# Side-chain changes in a nanobody against a Shewanella periplasmic protein

The target was a predicted periplasmic protein from Shewanella, possibly just one domain of it: MSHVGSVVVNNNKLDKQKSQRYFNNQQVERDINHLELQRKKVIKKRDNQLNALKNRGRWASNNLAGATWQQSLAQEMQAITQQADTLVSTIDRQIAQLKTEFR

The starting binder was a 118-residue nanobody (VHH): QVQLVESGGGLVRPGGSLRLSCAASGSDISLLIVGWYRQAPGKQRELVARIYDPGDIDYADSVKGRFTISRDNAKNAVYLQMNSLKPEDTAVYYCNALGLSPGNPRYWGQGTQVTVSS

This is the structural model for those sequences.
């Protein structure tokens, strides 16, 4: 009479990854480190592009008038920011996925 | 979305050379971390070379000095130049990419056979 069931060993959730686990922890860490570096480069590029537009806007406001110039500048800055945010979000998701590969 | 196609494998004598190609589609290869892995029968798939950037390359000790990985962004491809081939290099060679994807971040080609034999 075994009232207490045998302890259920949780061995089935790893089976599909065992045969396809071709990346050791050092490779995974190096991949993550590279993605972190790419993330920094994306942010730096965004900041440089936005600074350049802000400088152009300062010079343009001295020589131009009209709401269409200001709206065009704002739209360009928004596009640069959205592009960078999309790349950063993709990189962050990929880093999170890679962190699940550690042994 | 990303697909990788290997080519350039074949039969070669010891001491010979081969050049493998990994053509990517569905993504710009400059956005990918690309590498070559190999698997001999009955063995686990193992790293051969990975390229992060032109000067940032990881080689297996067993191939250092004989194999060279390179990336050609204009052709959207990665290459493995294999020189001084040995029978121990006999394996199916697989291209692998780490890409930008919301699902599985790693992609594999179908492989190309390399046989080094007298």
């Amino acid at each position: 009479m075994s009232h207490v069931g045998s302890v259920v060993v949780n061995n089935n959730k790893l089976d599909k990854q065992k045969s396809q686990r071709y990346f050791n922890n050092q490779q995974v860490e190096r991949d993550i480190n590279h993605l972190e570096l790419q993330r920094k480069k994306v942010i730096k590029k965004r900041d440089n592009q936005l600074n350049a537009l802000k400088n152009r806007g300062r010079w343009a406001s001295n020589n131009l008038a009209g709401a269409t110039w200001q709206q065009s500048l704002a739209q360009e800055m928004q596009a640069i920011t959205q592009q960078a945010d999309t790349l950063v979000s993709t990189i962050d998701r990929q880093i999170a996925q890679l962190k699940t590969e550690f042994r | 979305q990303v697909q990788l196609v290997e080519s350039g494998g074949g039969l070669v004598r010891p001491g010979g050379s081969l050049r493998l190609s990994c053509a990517a589609s569905g993504s710009d290869i400059s956005l990918l971390i690309v590498g070559w892995y190999r698997q001999a029968p009955g063995k686990q798939r193992e790293l051969v070379a990975r390229i992060y950037d032109p000067g940032d390359i990881d080689y297996a000790d067993s191939v250092k000095g004989r194999f060279t990985i390179s990336r050609d962004n204009a052709k959207n491809a990665v290459y493995l130049q294999m020189n001084s081939l040995k029978p121990e290099d006999t394996a199916v060679y697989y291209c692998n990419a780490l890409g930008l994807s919301p699902g599985n971040p790693r992609y594999w080609g179908q492989g190309t056979q390399v046989t080094v034999s007298s």

The site was almost entirely helical. Target Y22 and F23 lay against the nanobody's framework, target R30, D31 and H34 faced CDR2, and target Q94, Q97 and L98 met CDR3. All structures and binding effects described here were computed, and none was measured. Numbering runs sequentially along each chain and follows no antibody scheme.

## 1. G99A/R106Y

For G99A/R106Y, binding was expected to be stronger than the starting design's. In CDR3, binder R106 had rested on target F23 and formed salt bridges with D31 and E101. The tyrosine gave up those bridges, but hydrogen-bonded to target D31 and packed against S19, F23, D31, L98 and F102. Binder A99 kept the glycine's backbone hydrogen bond to target Q94.

An aromatic ring plausibly suited this largely hydrophobic patch better than a charged group, though the two changes were not separated. Both were carried forward.

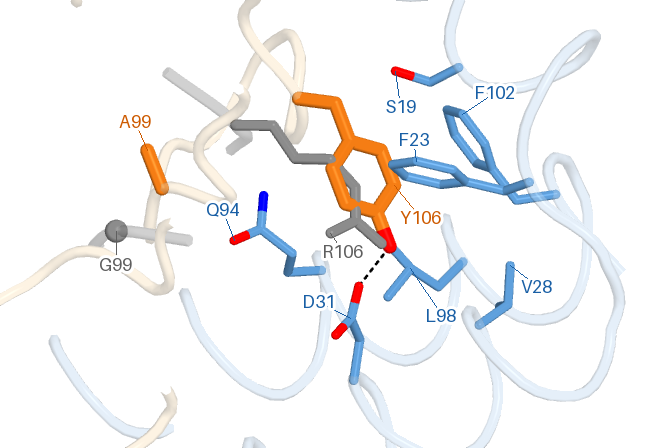
R106Y and G99A, with old side chains in gray, new ones in orange, and target residues including F23, D31, Q94, L98 and F102 in blue. Only one of the repeated predictions is pictured each time, with dashes for its possible hydrogen bonds; the text follows the consensus of the predictions, so the two can differ.

## 2. Y52T/D58Q/Y106T

With Y52T/D58Q/Y106T, the modelled complex seemed far more loosely bound than the best design so far. No reliable pose emerged, so only the old contacts offered clues. In CDR2, binder Y52 had lain against target R30, D31 and H34, and binder D58 had paired with target R30. Threonines probably could not fill the space of either tyrosine, and glutamine lacked the charge for a salt bridge. The changes were dropped.

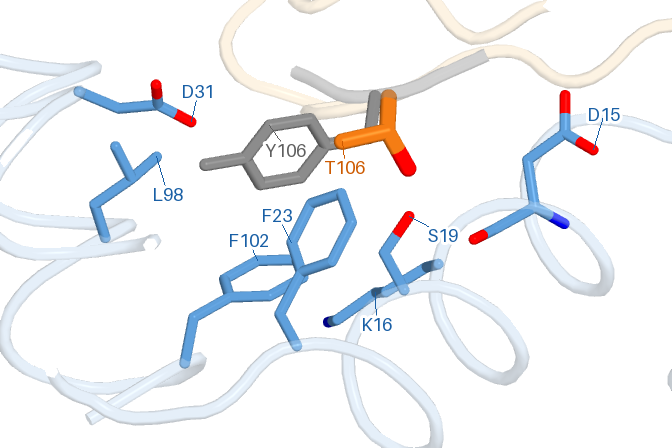
Y106T laid onto the earlier design's pose, near target S19, F23, D31, L98 and F102.

## 3. V34A

V34A was predicted to enhance affinity over the best design so far. Neither valine nor alanine at this CDR1 position made lasting contact with the target. Next door, binder I33 gained packing against target D31, while binder L98 lost it. The smaller side chain may have let the loop settle differently, but the contacts did not really explain the gain. V34A was kept.

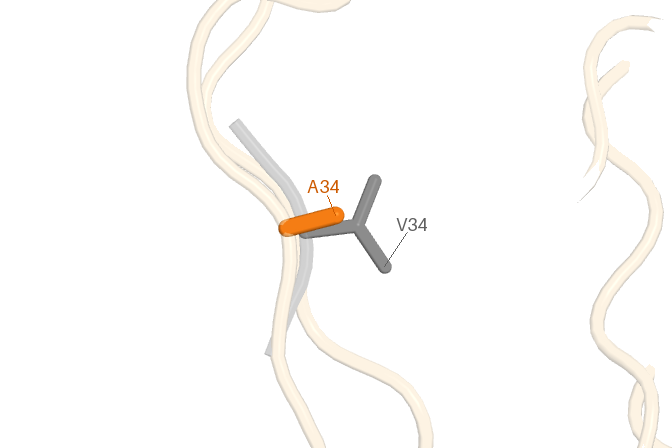
V34A, with no target residue close enough to be drawn.

## 4. R50H/Y52Q/N104T

Against the best design so far, R50H/Y52Q/N104T lost heavily on predicted affinity, and it could not be placed on the target with confidence. Binder R50 had formed a salt bridge with target D31, and binder Y52 had hydrogen-bonded to the same residue. Binder N104, in CDR3, had only grazed the target.

Histidine is shorter than arginine and mostly neutral, and glutamine has no ring, so the CDR2 changes were the likelier culprits. None of the three was kept.

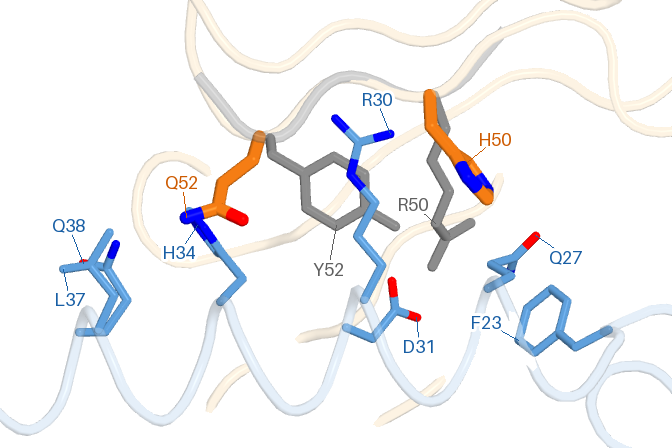
Y52Q and R50H laid onto the earlier design's pose, beside target Q27, R30, D31 and H34.

## 5. I33S

For I33S, computed affinity was lower than that of the best design so far. The CDR1 isoleucine had packed against target D31 and H34, whereas serine hydrogen-bonded to D31. Meanwhile binder R50 lost its salt bridge to target D31, and binder Y52 lost its hydrogen bond to that residue and its packing on target H34. The new bond apparently came at the expense of a better network, so I33 stayed.

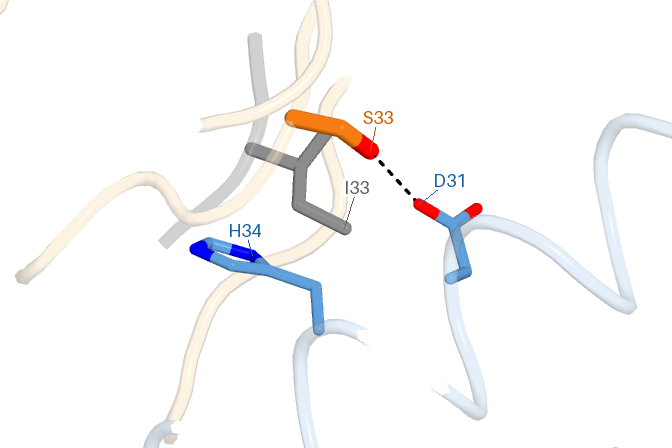
I33S with target D31 and H34.

## 6. D28T/S101L/G103D

For D28T/S101L/G103D, binding was expected to be stronger than for the best design so far. Little happened at the changed positions. Binder residue 28, in CDR1, still had no steady contact. In CDR3, L101 kept the serine's backbone hydrogen bond to target Q94, and binder D103 only brushed target N12 and Q97.

Elsewhere, binder L32 gained packing against target H34 and L35, while binder L100 lost its contact with target T90. The benefit may have been indirect, and no single change could be credited. All three were carried forward.

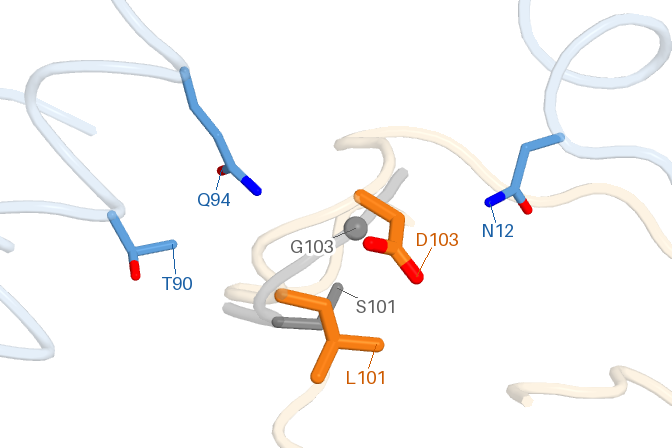
S101L and G103D with target N12, T90 and Q94.

## 7. D53Y/L98N

With D53Y/L98N, the modelled complex seemed much more loosely bound than the best design so far, and the nanobody took a different pose. Binder D53, in CDR2, had formed a salt bridge with target K41, but the tyrosine lay against target L87 and T90. Binder L98, in CDR3, had packed on target L35, but the asparagine only skimmed target Q94, Q97 and L98.

Either added bulk at 53 or lost hydrophobicity at 98 could have unsettled the original arrangement. Both changes were discarded.

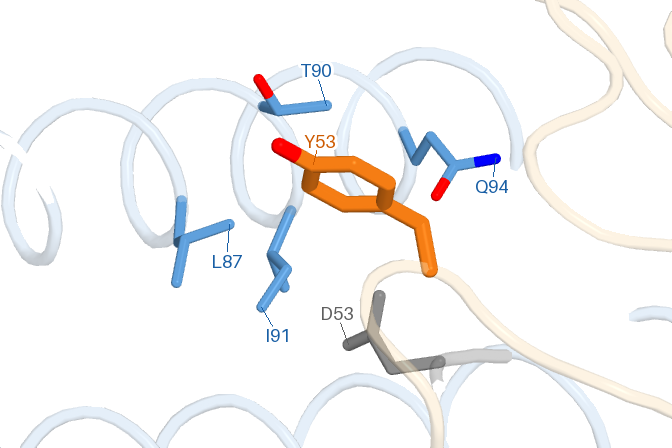
D53Y, with the old binder laid onto the new pose, near target L87, T90, I91 and Q94.

## 8. D53S

D53S was predicted to leave affinity about level with the best design so far. Serine gave up the salt bridge to target K41 and made no steady contact in its place. Exposed salt bridges often contribute little because water solvates both partners well, which may have applied here. It also suggested that losing this bridge was not the main problem in design 7. D53 was retained.

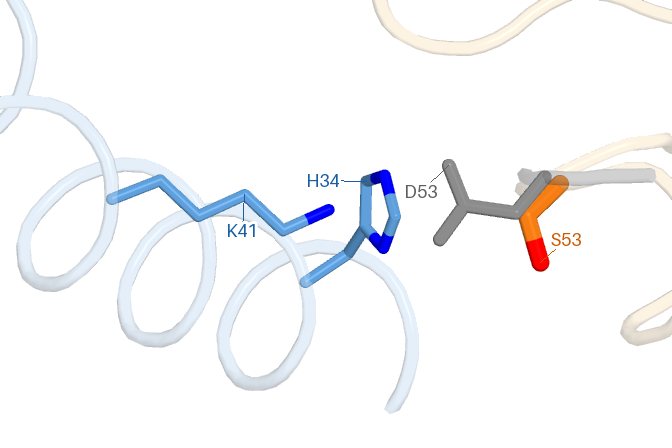
D53S with target H34 and K41.

## 9. L32G/D53T/Y107I

Against the best design so far, L32G/D53T/Y107I lost by a wide margin on predicted affinity. Glycine removed the CDR1 leucine's packing against target H34, L35 and Q38. Binder T53 lost the bridge to target K41, and binder residue 107 stayed at the fringe of the interface, near target D15.

Since the bridge had looked dispensable, L32G was the leading suspect, though the other two changes could have affected loop shape. None was kept.

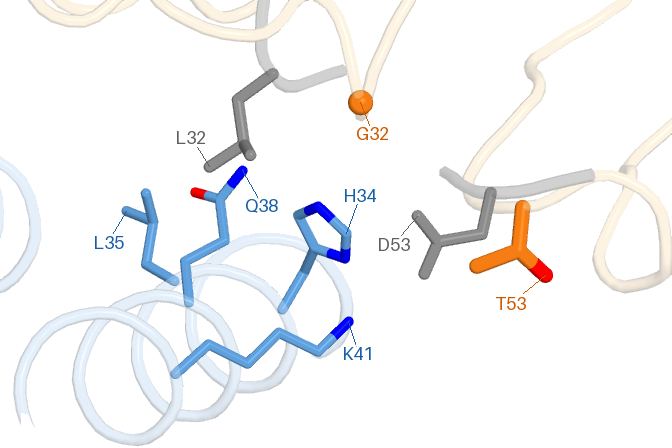
L32G and D53T with target H34, L35, Q38 and K41.

## 10. R50K/L98F/N104D

For R50K/L98F/N104D, computed affinity was far lower than that of the best design so far. Binder K50 kept the salt bridge to target D31 but lost arginine's packing on Q27. Binder F98 still touched target L35 and also reached Q94 and L98, while binder L32 lost its hold on target L35. Binder N104 had hydrogen-bonded to the backbone of target N12, whereas the aspartate lay against target K16.

The larger ring may have crowded its neighbors, and aspartate lacks asparagine's side-chain hydrogen-bond donor. These conservative-looking changes were all dropped.

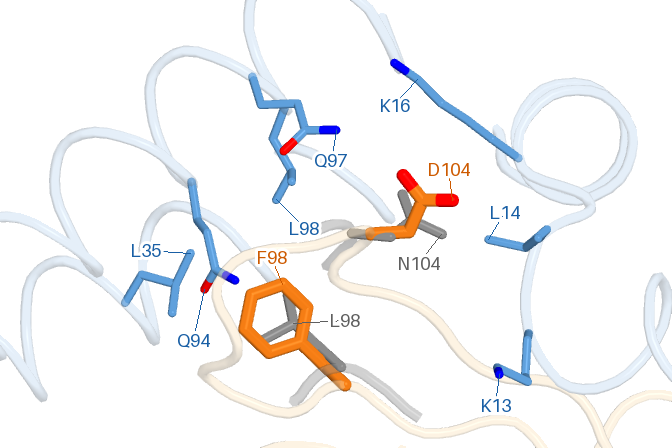
N104D and L98F with target residues including K16, L35, Q94 and L98.

## 11. Y52F/L98T/Y106P

For Y52F/L98T/Y106P, binding was expected to be much weaker than for the best design so far, and no dependable pose was found. The changes removed the hydroxyls of both binder tyrosines that had hydrogen-bonded to target D31, and shortened the side chain that had met target L35. Proline also eliminated the aromatic ring at binder 106 and may have distorted CDR3. The effects could not be separated, and the design was set aside.

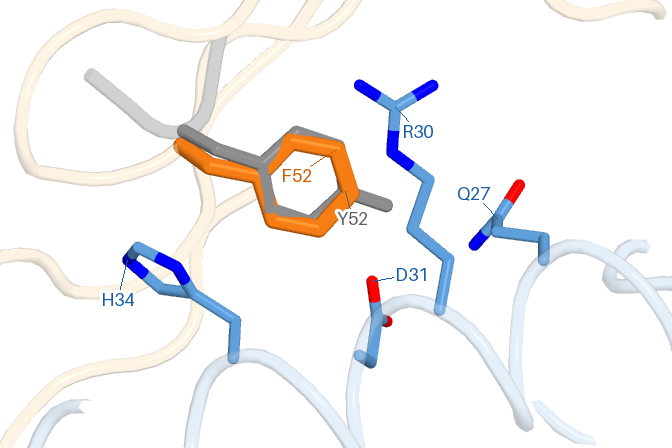
Y52F laid onto the earlier design's pose, with target Q27, R30, D31 and H34.

## 12. N96L/Y106R

With N96L/Y106R, the modelled complex seemed far less tightly bound than the best design so far. Binder L96, in CDR3, packed on target F23 as the asparagine had. Arginine at binder 106 restored the salt bridges to target D31 and E101 but gave up packing on S19, L98 and F102. Binder L32 also came away from target H34 and L35.

This fitted the idea that ring packing mattered more than charge pairing at 106, although N96L may have added to the loss. Neither change was kept.

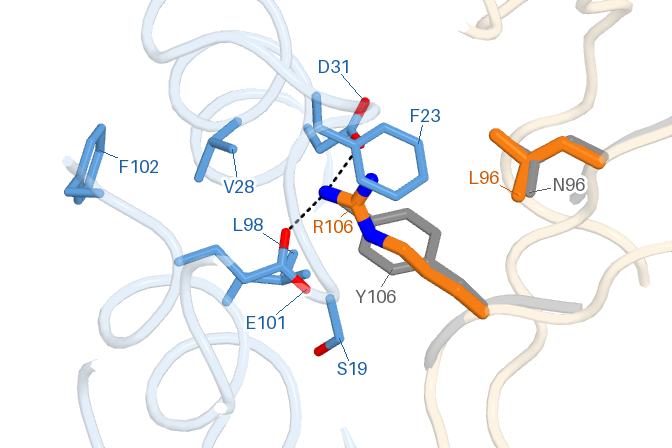
Y106R and N96L with target residues including F23, D31, L98, E101 and F102.

## 13. L32N

L32N was predicted to reduce affinity relative to the best design so far. Leucine's packing against target H34, L35 and Q38 was replaced by hydrogen bonds to H34 and Q38, and binder N104 lost its bond to the backbone of target N12. Asparagine is close to leucine in size, so the likely lesson was that the new hydrogen bonds did not repay the lost hydrophobic contact. L32 stayed.

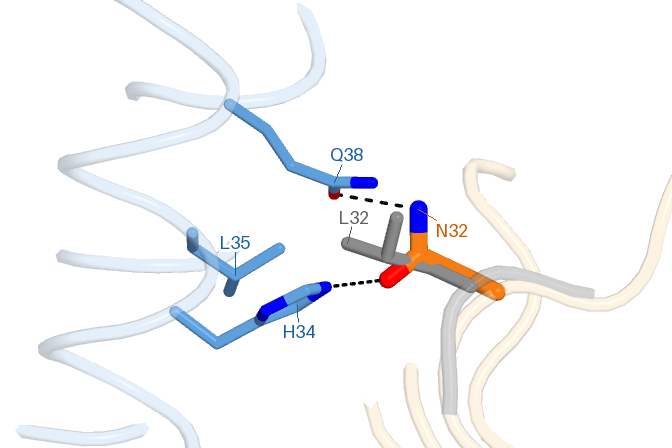
L32N with target H34, L35 and Q38.

## 14. Y106E

Against the best design so far, Y106E lost badly on predicted affinity. The glutamate left the tyrosine's patch and formed a salt bridge with target R21 as the pose shifted. In the framework, binder Y37 lost its hydrogen bond to target Q27, and binder R45 lost contact with target Y22.

A carboxylate was probably unwelcome among hydrophobic side chains and beside the target's acidic D31. This change, which was not kept, showed that position 106 alone could upset the modelled interface.

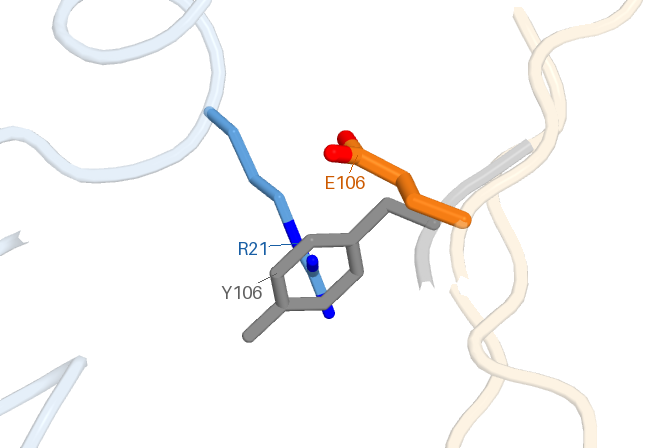
Y106E, with the old binder laid onto the new pose, beside target R21.

## 15. N96Y/A99T/D103S

For N96Y/A99T/D103S, computed affinity was much lower than that of the best design so far, and the pose was too uncertain to interpret. Binder N96 had sat against target F23, binder A99 had made a backbone hydrogen bond to target Q94, and binder D103 had hardly engaged the target. A tyrosine at 96 may not have fitted, since binder Y37, Y106 and W108 already surrounded target F23, but the change was never tested alone. All three were dropped.

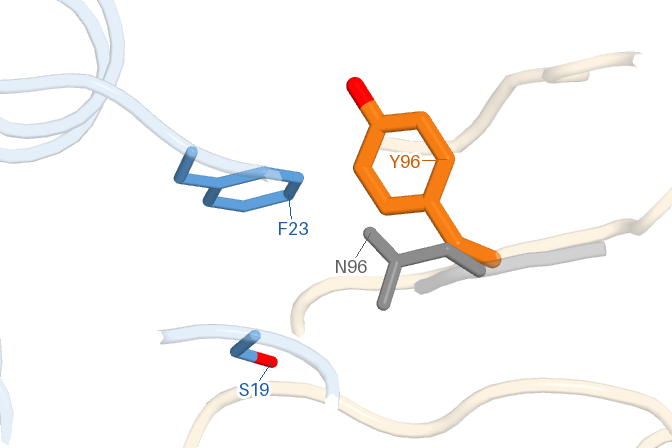
N96Y with target S19 and F23.

## 16. Y52F/Y106R

For Y52F/Y106R, binding was expected to be weaker than for the best design so far. Binder F52 still packed against target R30 and H34 but lost the hydrogen bond to D31. Binder R106 paired with target D31 and E101 and touched F23 and L98, without reaching S19 or F102. Binder L32 again lost contact with target H34 and L35.

The retained ring at 52 may have limited the damage, but the salt bridges apparently did not make up for what the two tyrosines had provided. Neither change was kept.

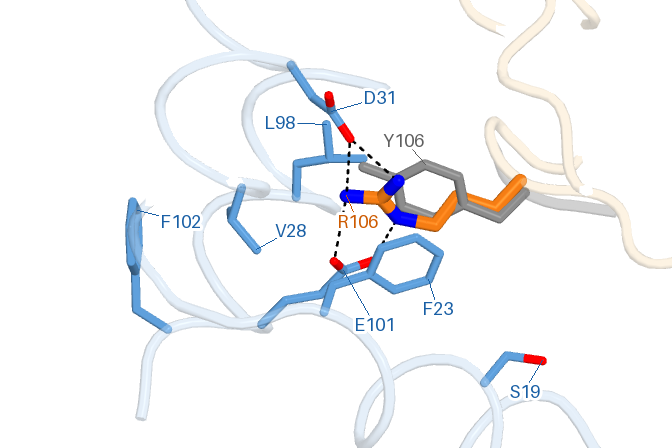
Y106R with target residues including S19, F23, D31, L98, E101 and F102.

## The final design

The overall best was design 6, which carried D28T/V34A/G99A/S101L/G103D/R106Y relative to the start. It was predicted to bind far better than the starting nanobody, with moderate confidence in the modelled interface.

Its sequence was: QVQLVESGGGLVRPGGSLRLSCAASGSTISLLIAGWYRQAPGKQRELVARIYDPGDIDYADSVKGRFTISRDNAKNAVYLQMNSLKPEDTAVYYCNALALLPDNPYYWGQGTQVTVSS

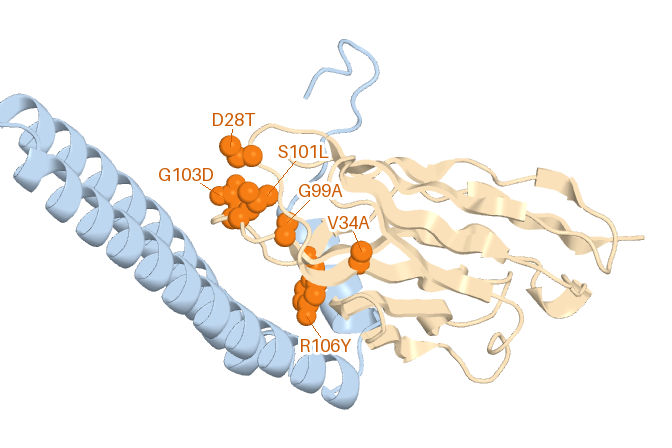
The whole final complex, with the target in pale blue, the binder in pale orange, and side chains that differ from the start as orange spheres.

## What this target wants from a binder

The predictions favored tyrosine at binder 106, where it could cover target F23, L98 and F102 while hydrogen-bonding to D31. They also favored hydrophobic side chains at binder 32 and 33, against the target helix around H34, and alanine over valine at binder 34. Binder R50 and Y52 around target D31, binder N96 on target F23, and binder L98 on target L35 all looked worth keeping, though they were only changed in combinations. Framework Y37, R45 and W108 covered target Y22 and F23 and were never varied. Binder 53 tolerated serine despite losing its salt bridge.

The predictions argued against an acid at binder 106, and less directly against arginine, threonine or proline there. They also disfavored trading the packing at binder 32 or 33 for a polar side chain, even one that made new hydrogen bonds.